The target is a signal transduction protein from Nitrospinota, or possibly one domain of it. Its site combines a helical surface, where nonpolar side chains lie beside acidic ones, with loops from both ends of the chain.

Target sequence: MTELPQSEHPREKLGDFMTTPVISIDVKATVQEAAYLMDTENASAILTTDNEKHVGIITERDFTRKVVGAGLPLSTPVSEVMSQPLYTLDRNNHILEAAEFMTDHNTRHITVTDQGKVVGIITVKNTFNYYMNLFGLGSYDPTTAAD

The binder is a nanobody (VHH) with this starting sequence: QVQLVETGGGLVQPGGSLRLSCTASGFSFRIFSMRWVRQAPGKGLEWLSGINTDGSSTTYADSVKGRFTISRDNAKNTLYLQMNSLQPDDTAVYFCAADLVMELGDVELIISSVYWGQGTQVTVSS

Modelled complex:
Amino acid sequence: MTELPQSEHPREKLGDFMTTPVISIDVKATVQEAAYLMDTENASAILTTDNEKHVGIITERDFTRKVVGAGLPLSTPVSEVMSQPLYTLDRNNHILEAAEFMTDHNTRHITVTDQGKVVGIITVKNTFNYYMNLFGLGSYDPTTAAD
Amino acid sequence: QVQLVETGGGLVQPGGSLRLSCTASGFSFRIFSMRWVRQAPGKGLEWLSGINTDGSSTTYADSVKGRFTISRDNAKNTLYLQMNSLQPDDTAVYFCAADLVMELGDVELIISSVYWGQGTQVTVSS
């Protein structure tokens, strides 16, 4: 008799896990203002708005890669360095779906929506820490060890 | 909705060959590393082989190295196990499993056993 192995990964919803509140800055703001806001809010990413509509995201990595690494002045508008479009998932999706989505799209941040309204952010770091805490030292399976 | 379905099992004589298939649906097959695992009667699960997301790296348990070959076709969402030189102690139910590989810089996190197949019976007997 053969018993089918079962997946036992918890299905925590994004709405119960996401980072809130969402921190936003206007697309015409400078990268210096965005960096200041990220520092004071202790945020690794902030969303950008144009006429009160969320249109993009700017991350700590964008500063090292697109601002400092490219020698752009601190007065550069965030619209020149932000990422578009926003990747979104609904608050009722599960954290495993976010992990899969981030891997599939090679992204570190996903914006969480509730009926199209932005309500939070999920990060690859949050997702990584969730699974690390769930499985202890991560989800490494010693039966798949490489030669 | 999500399924991994193994096929290709059956009865084979010692020294024979079989090719197992594991077809995925309902998830993004290409971002998962895959494993073959078997369970012989009265025994626990035994890992046999693994393959990374694009098929460029494969690993094998010593018990099957040289006899079994893992491969994948991401266009067909299908994982394969070619089994040669089968012996009676290869008799088991064979399962495929999908592990999500997340990368953060130079560090990998493997979320193991996210999806499992239902298994296919392989019997090696005269």
């Amino acid at each position: 008799m053969t018993e089918l192995p079962q997946s036992e990964h918890p299905r925590e919803k994004l709405g119960d896990f996401m980072t809130t509140p969402v921190i936003s800055i206007d697309v015409k703001a400078t990268v210096q203002e965005a960096a200041y806001l990220m520092d004071t809010e202790n945020a690794s990413a902030i969303l950008t708005t144009d006429n009160e509509k969320h249109v993009g995201i700017i991350t700590e990595r964008d500063f090292t890669r697109k601002v400092v690494g490219a020698g752009l002045p601190l007065s550069t508008p965030v619209s020149e360095v932000m990422s578009q479009p926003l990747y979104t998932l609904d608050r009722n999706n599960h954290i495993l779906e976010a992990a899969e989505f981030m891997t599939d799209h090679n992204t570190r941040h996903i914006t969480v929506t509730d009926q199209g309204k932005v309500v939070g952010i999920i990060t690859v770091k949050n997702t990584f820490n969730y699974y690390m805490n769930l499985f202890g030292l991560g989800s490494y399976d010693p039966t798949t060890a490489a030669d | 909705q999500v399924q991994l379905v193994e096929t290709g099992g059956g009865l084979v004589q010692p020294g024979g060959s079989l090719r197992l298939s594991c077809t995925a649906s309902g998830f993004s097959f290409r971002i998962f590393s895959m494993r073959w695992v078997r369970q012989a009667p009265g025994k626990g699960l035994e890992w046999l082989s693994g393959i990374n997301t694009d098929g460029s790296s494969t690993t094998y348990a010593d018990s099957v190295k040289g006899r079994f070959t893992i491969s994948r076709d991401n266009a067909k969402n299908t994982l394969y196990l070619q089994m040669n030189s089968l012996q009676p102690d290869d008799t088991a139910v064979y399962f495929c499993a999908a592990d999500l590989v997340m990368e953060l810089g130079d560090v990998e996190l493997i979320i193991s056993s996210v999806y499992w197949g239902q298994g296919t019976q392989v019997t090696v007997s005269s």

All structures and binding outcomes here come from computation, not experiment. Residues are numbered sequentially along each chain, without an antibody scheme. The starting design, which is the first lead, meets the target through CDR1, CDR3 and part of its framework.

In round 1, with Leu104Tyr in CDR3, predicted binding improves. The leucine only grazes target Arg108 and Val124, whereas the tyrosine rests against target Val124, Lys125 and Phe128, so the larger ring probably reaches a surface that leucine leaves uncovered. Elsewhere, the binder gains contacts with target Thr143, and binder Phe95 loses target Thr2. The edit is kept.

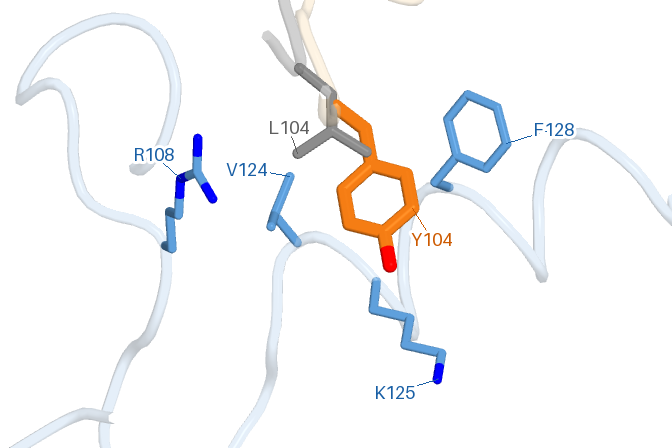
Leu104Tyr is shown with the old side chain in gray, the new in orange, and target Arg108, Val124, Lys125 and Phe128 in blue. Each close-up shows one of several predicted models, with close polar atoms joined by dashes; only those that persist from model to model count as bonds in the text.

Upon Ser112Pro in CDR3, in round 2, the complex is predicted to form more readily. Proline preserves serine's backbone hydrogen bond to target His9 and adds contact with target Phe135. Its nonpolar ring suits an aromatic partner and may also stiffen the loop. Although some contacts with target Pro5, Ser7 and His9 lapse elsewhere, this variant becomes the current lead.

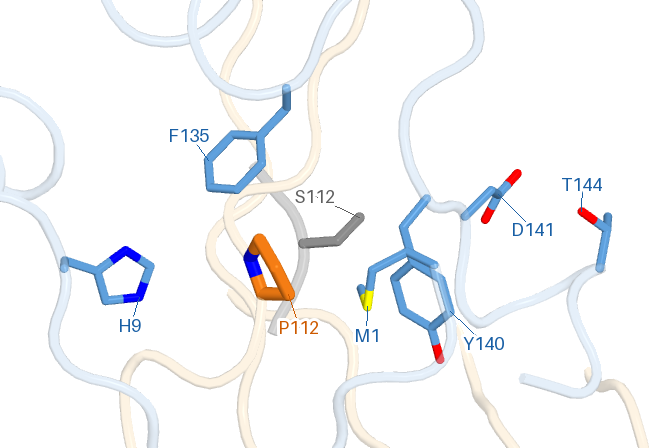
Ser112Pro is shown with target His9, Phe135 and Tyr140.

When round 3 introduces Phe32Asn in CDR1, the computed verdict is severe impairment. The phenylalanine lies against target Glu100, while the variant cannot be reliably placed on the target. A small amide presumably cannot cover the glutamate's carbon chain as a broad ring does. The binder keeps Phe32.

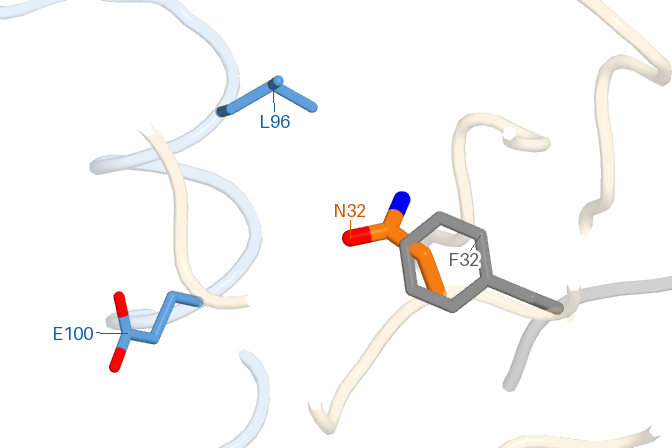
Phe32Asn is shown with target Leu96 and Glu100.

Round 4 pairs Glu103Gln with Val107Leu in CDR3, and predicted affinity goes up. Binder residue 103 merely brushes target Val124 and Phe128 in either form. The leucine retains valine's contact with target Phe128 and extends to target Leu137, while binder Ser113 regains a backbone hydrogen bond to target Ser7. Longer nonpolar reach or the removal of a charge could be responsible, but the two are not separated. Both edits carry forward.

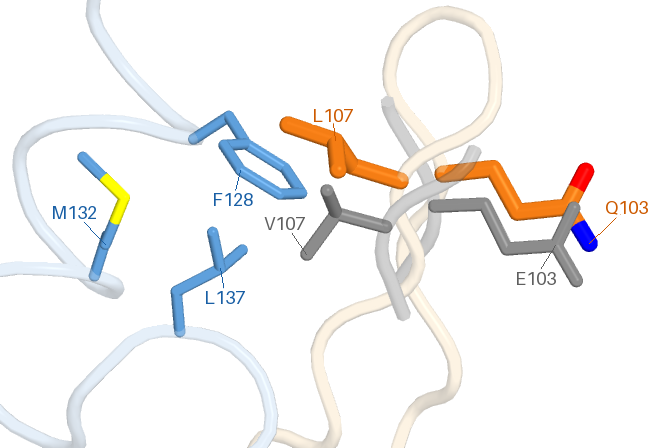
Val107Leu and Glu103Gln are shown with target Phe128, Met132 and Leu137.

The round 5 variant, Asp99Phe with Val114Phe in CDR3, is compared with the current lead, and its modelled binding is judged far worse. Beforehand, the aspartate skims target Tyr140 and Pro142, and the valine sits against target Leu96. Afterwards, no dependable complex emerges. Crowding by the rings is plausible, though neither edit can be singled out. Both are dropped.

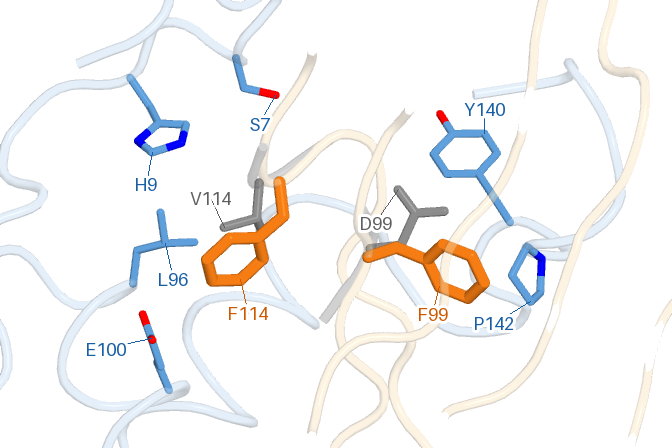
Val114Phe and Asp99Phe are shown with target Leu96, Tyr140 and Pro142.

Taken alone, Ile31Val in CDR1, in round 6, is expected to bind much less tightly than the current lead. Both side chains touch target Thr103 and Asp104, so the local contacts do not explain the drop. Elsewhere, binder Leu100 loses target Thr103 and binder Tyr115 loses its packing with target Glu100, while binder Ser28 gains a backbone hydrogen bond to that glutamate. Isoleucine stays.

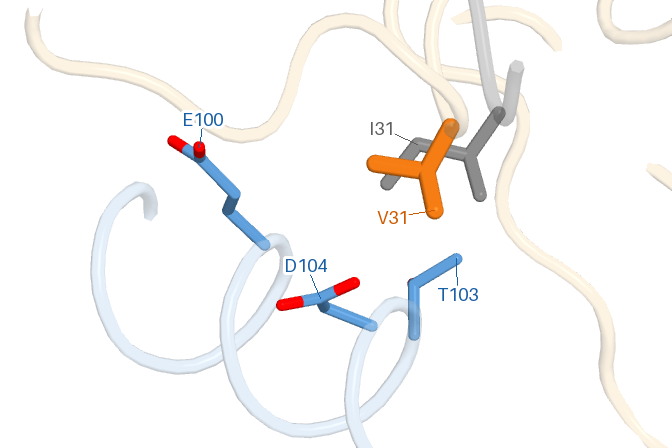
Ile31Val is shown with target Glu100, Thr103 and Asp104.

With Ser113Pro in CDR3, in round 7, predicted binding weakens sharply. The serine forms hydrogen bonds to target Asp147 and, through its backbone, to target Ser7. Proline makes backbone bonds to target Ser7 and His9 but has no hydroxyl for the aspartate. That loss may matter, as may the separation of binder Thr59 from target Thr143 and of binder Leu107 from target Leu137. The edit is discarded.

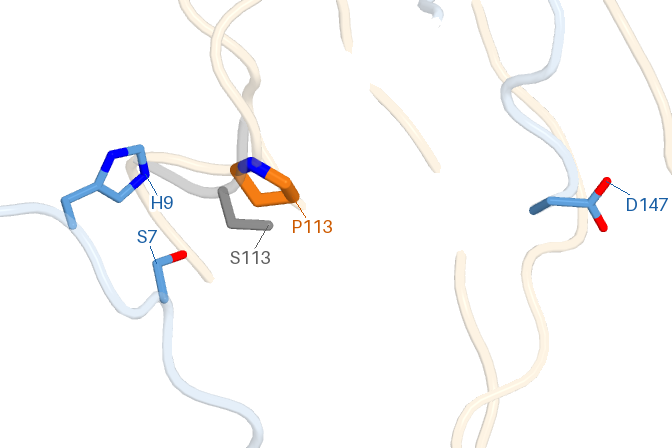
Ser113Pro is shown with target Ser7, His9 and Asp147.

Upon Tyr104Gln in CDR3, in round 8, the modelled complex forms less readily. Glutamine keeps tyrosine's contact with target Phe128 but gives up target Val124 and Lys125. Since leucine also trails tyrosine here, this patch appears to prefer a broad aromatic face. Tyrosine is retained.

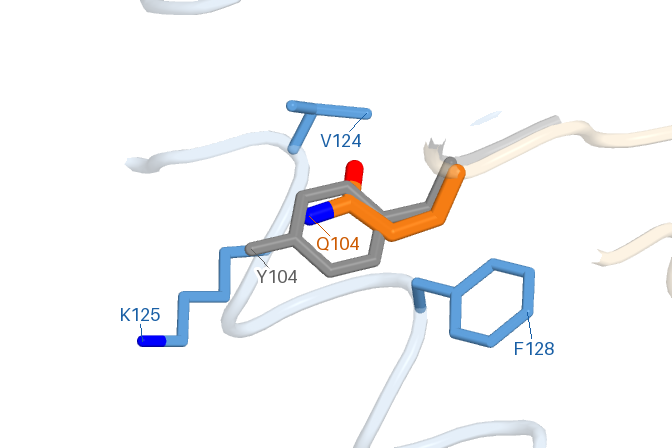
Tyr104Gln is shown with target Val124, Lys125 and Phe128.

When round 9 introduces Arg30Met in CDR1 and Leu107Met in CDR3, the computed verdict is essentially no change. The arginine's salt bridge to target Asp104 disappears without a stable replacement, while binder Met107 meets target Phe128 and Leu137 as leucine does. The salt bridge may therefore be dispensable, unless the edits offset each other. Neither is adopted.

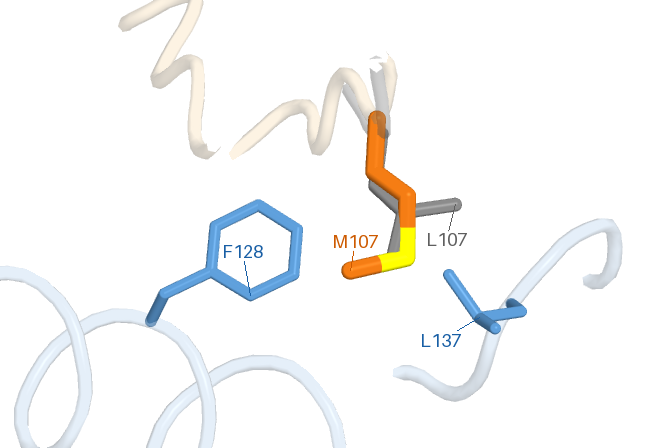
Leu107Met is shown with target Phe128 and Leu137.

Round 10 combines Phe32Asn in CDR1 with Val114Glu in CDR3, and predicted affinity falls steeply. The binder shifts on the target: its residue 32 trades target Glu100 for a glancing contact with target Tyr131, and its residue 114 leaves target Leu96 without finding a steady partner. A charge is a poor match for leucine, but Phe32Asn is already very damaging alone, so the glutamate's share is unknown. The current lead stands.

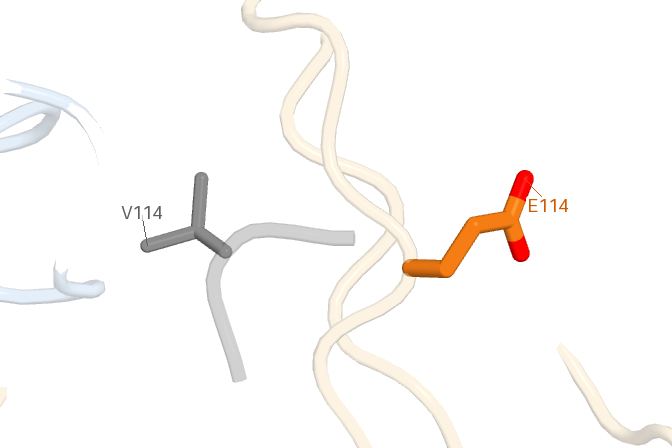
Val114Glu is shown with the old binder laid onto the new pose and no target residue near enough to draw.

The round 11 variant, Ile31Arg in CDR1, is judged far worse than the current lead in predicted binding. Isoleucine nestles against target Thr103 and Asp104, whereas the variant has no trustworthy placement, despite offering a positive charge near acidic residues. Together with the valine result, this suggests a need for a particular nonpolar shape. The edit is rejected.

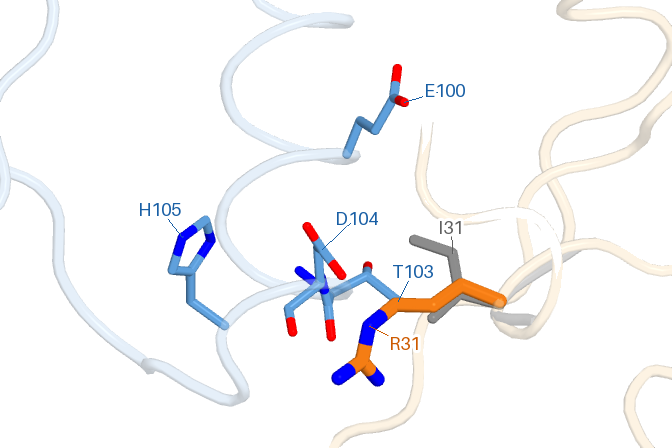
Ile31Arg is laid onto the earlier design's pose, with target Glu100, Thr103, Asp104 and His105.

On its own, Ile111Pro in CDR3, in round 12, is predicted to bind far less tightly. The isoleucine leans on target Tyr131, and with proline the binding geometry is unresolved. Proline may both shorten the nonpolar reach and distort the backbone. The current lead is unchanged.

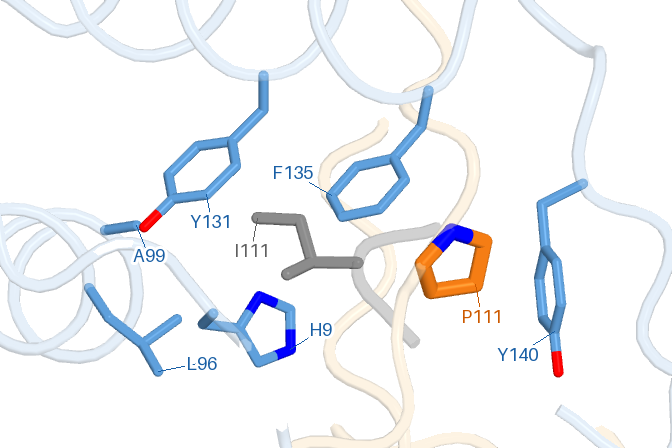
Ile111Pro is laid onto the earlier design's pose, with target His9, Tyr131 and Phe135.

With Thr59Asn in CDR2, in round 13, predicted binding holds about steady. Threonine touches target Thr143 and asparagine makes no lasting contact, which suggests that this interaction contributes little. Threonine remains.

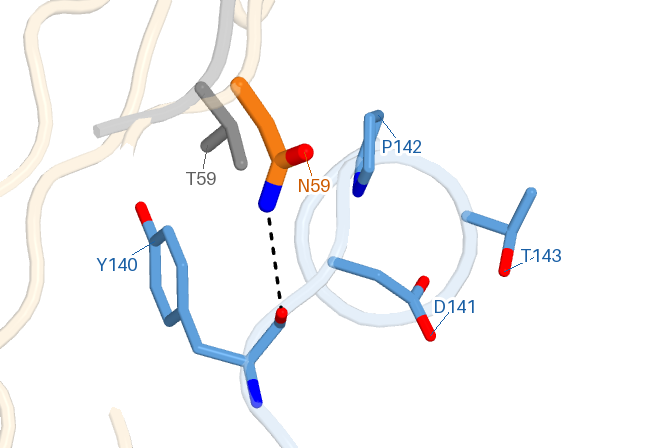
Thr59Asn is shown with target Tyr140, Asp141, Pro142 and Thr143.

Upon Pro112Ile in CDR3, in round 14, the complex is expected to form much less readily. In the current lead, proline's backbone bonds to target His9 and its ring contacts target Phe135 and Tyr140. The isoleucine variant finds no reliable arrangement. As serine also ranks below proline, the compact, constrained ring probably matters more than nonpolar character alone. Proline is kept.

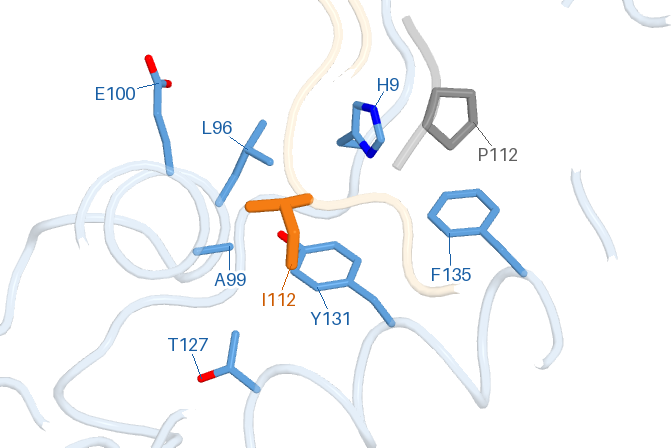
Pro112Ile is laid onto the earlier design's pose, with target His9, Tyr131 and Phe135.

When round 15 introduces Ile111Asp in CDR3, the computed verdict is a large impairment. Isoleucine's contact with target Tyr131 gives way to a complex too uncertain to interpret. Burying a carboxylate is generally costly, and both replacements tried here point to a need for a sizeable nonpolar side chain. The edit is set aside.

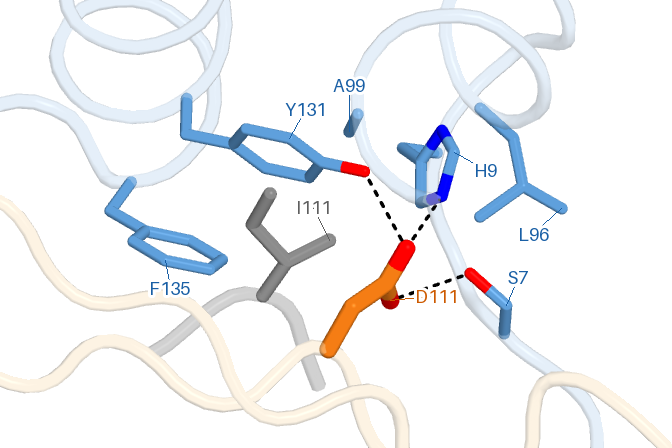
Ile111Asp is shown with target Leu96, Ala99, Tyr131 and Phe135.

The best design overall is that of round 4, carrying Glu103Gln, Leu104Tyr, Val107Leu and Ser112Pro. Its predicted binding is far better than that of the start, and its interface is modelled with moderate confidence.

Final sequence: QVQLVETGGGLVQPGGSLRLSCTASGFSFRIFSMRWVRQAPGKGLEWLSGINTDGSSTTYADSVKGRFTISRDNAKNTLYLQMNSLQPDDTAVYFCAADLVMQYGDLELIIPSVYWGQGTQVTVSS

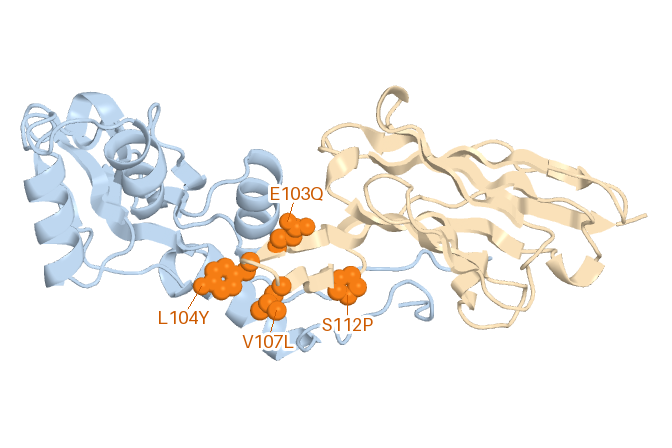
The whole final complex is shown with the target in pale blue, the binder in pale orange and the side chains that differ from the start as orange spheres.

For this target, the predictions favor a CDR3 that lays closely fitted nonpolar groups on the helices. That means tyrosine at binder position 104 for target Val124, Lys125 and Phe128, isoleucine at binder 111 for target Tyr131, and proline at binder 112 for target Phe135 and Tyr140, followed by a serine that can bond to target Asp147. Leucine or methionine at binder 107, glutamine at 103 and valine at 114 have support only from paired edits. In CDR1, the predictions favor Ile31 and Phe32 against target Glu100, Thr103 and Asp104, while binder Arg30 and Thr59 seem more tolerant. They disfavor shrinking or charging binder residues 31 and 111, replacing its rings at 32 and 104 with amides, adding bulk at its positions 99 and 114 together, and placing a proline on either side of binder Pro112.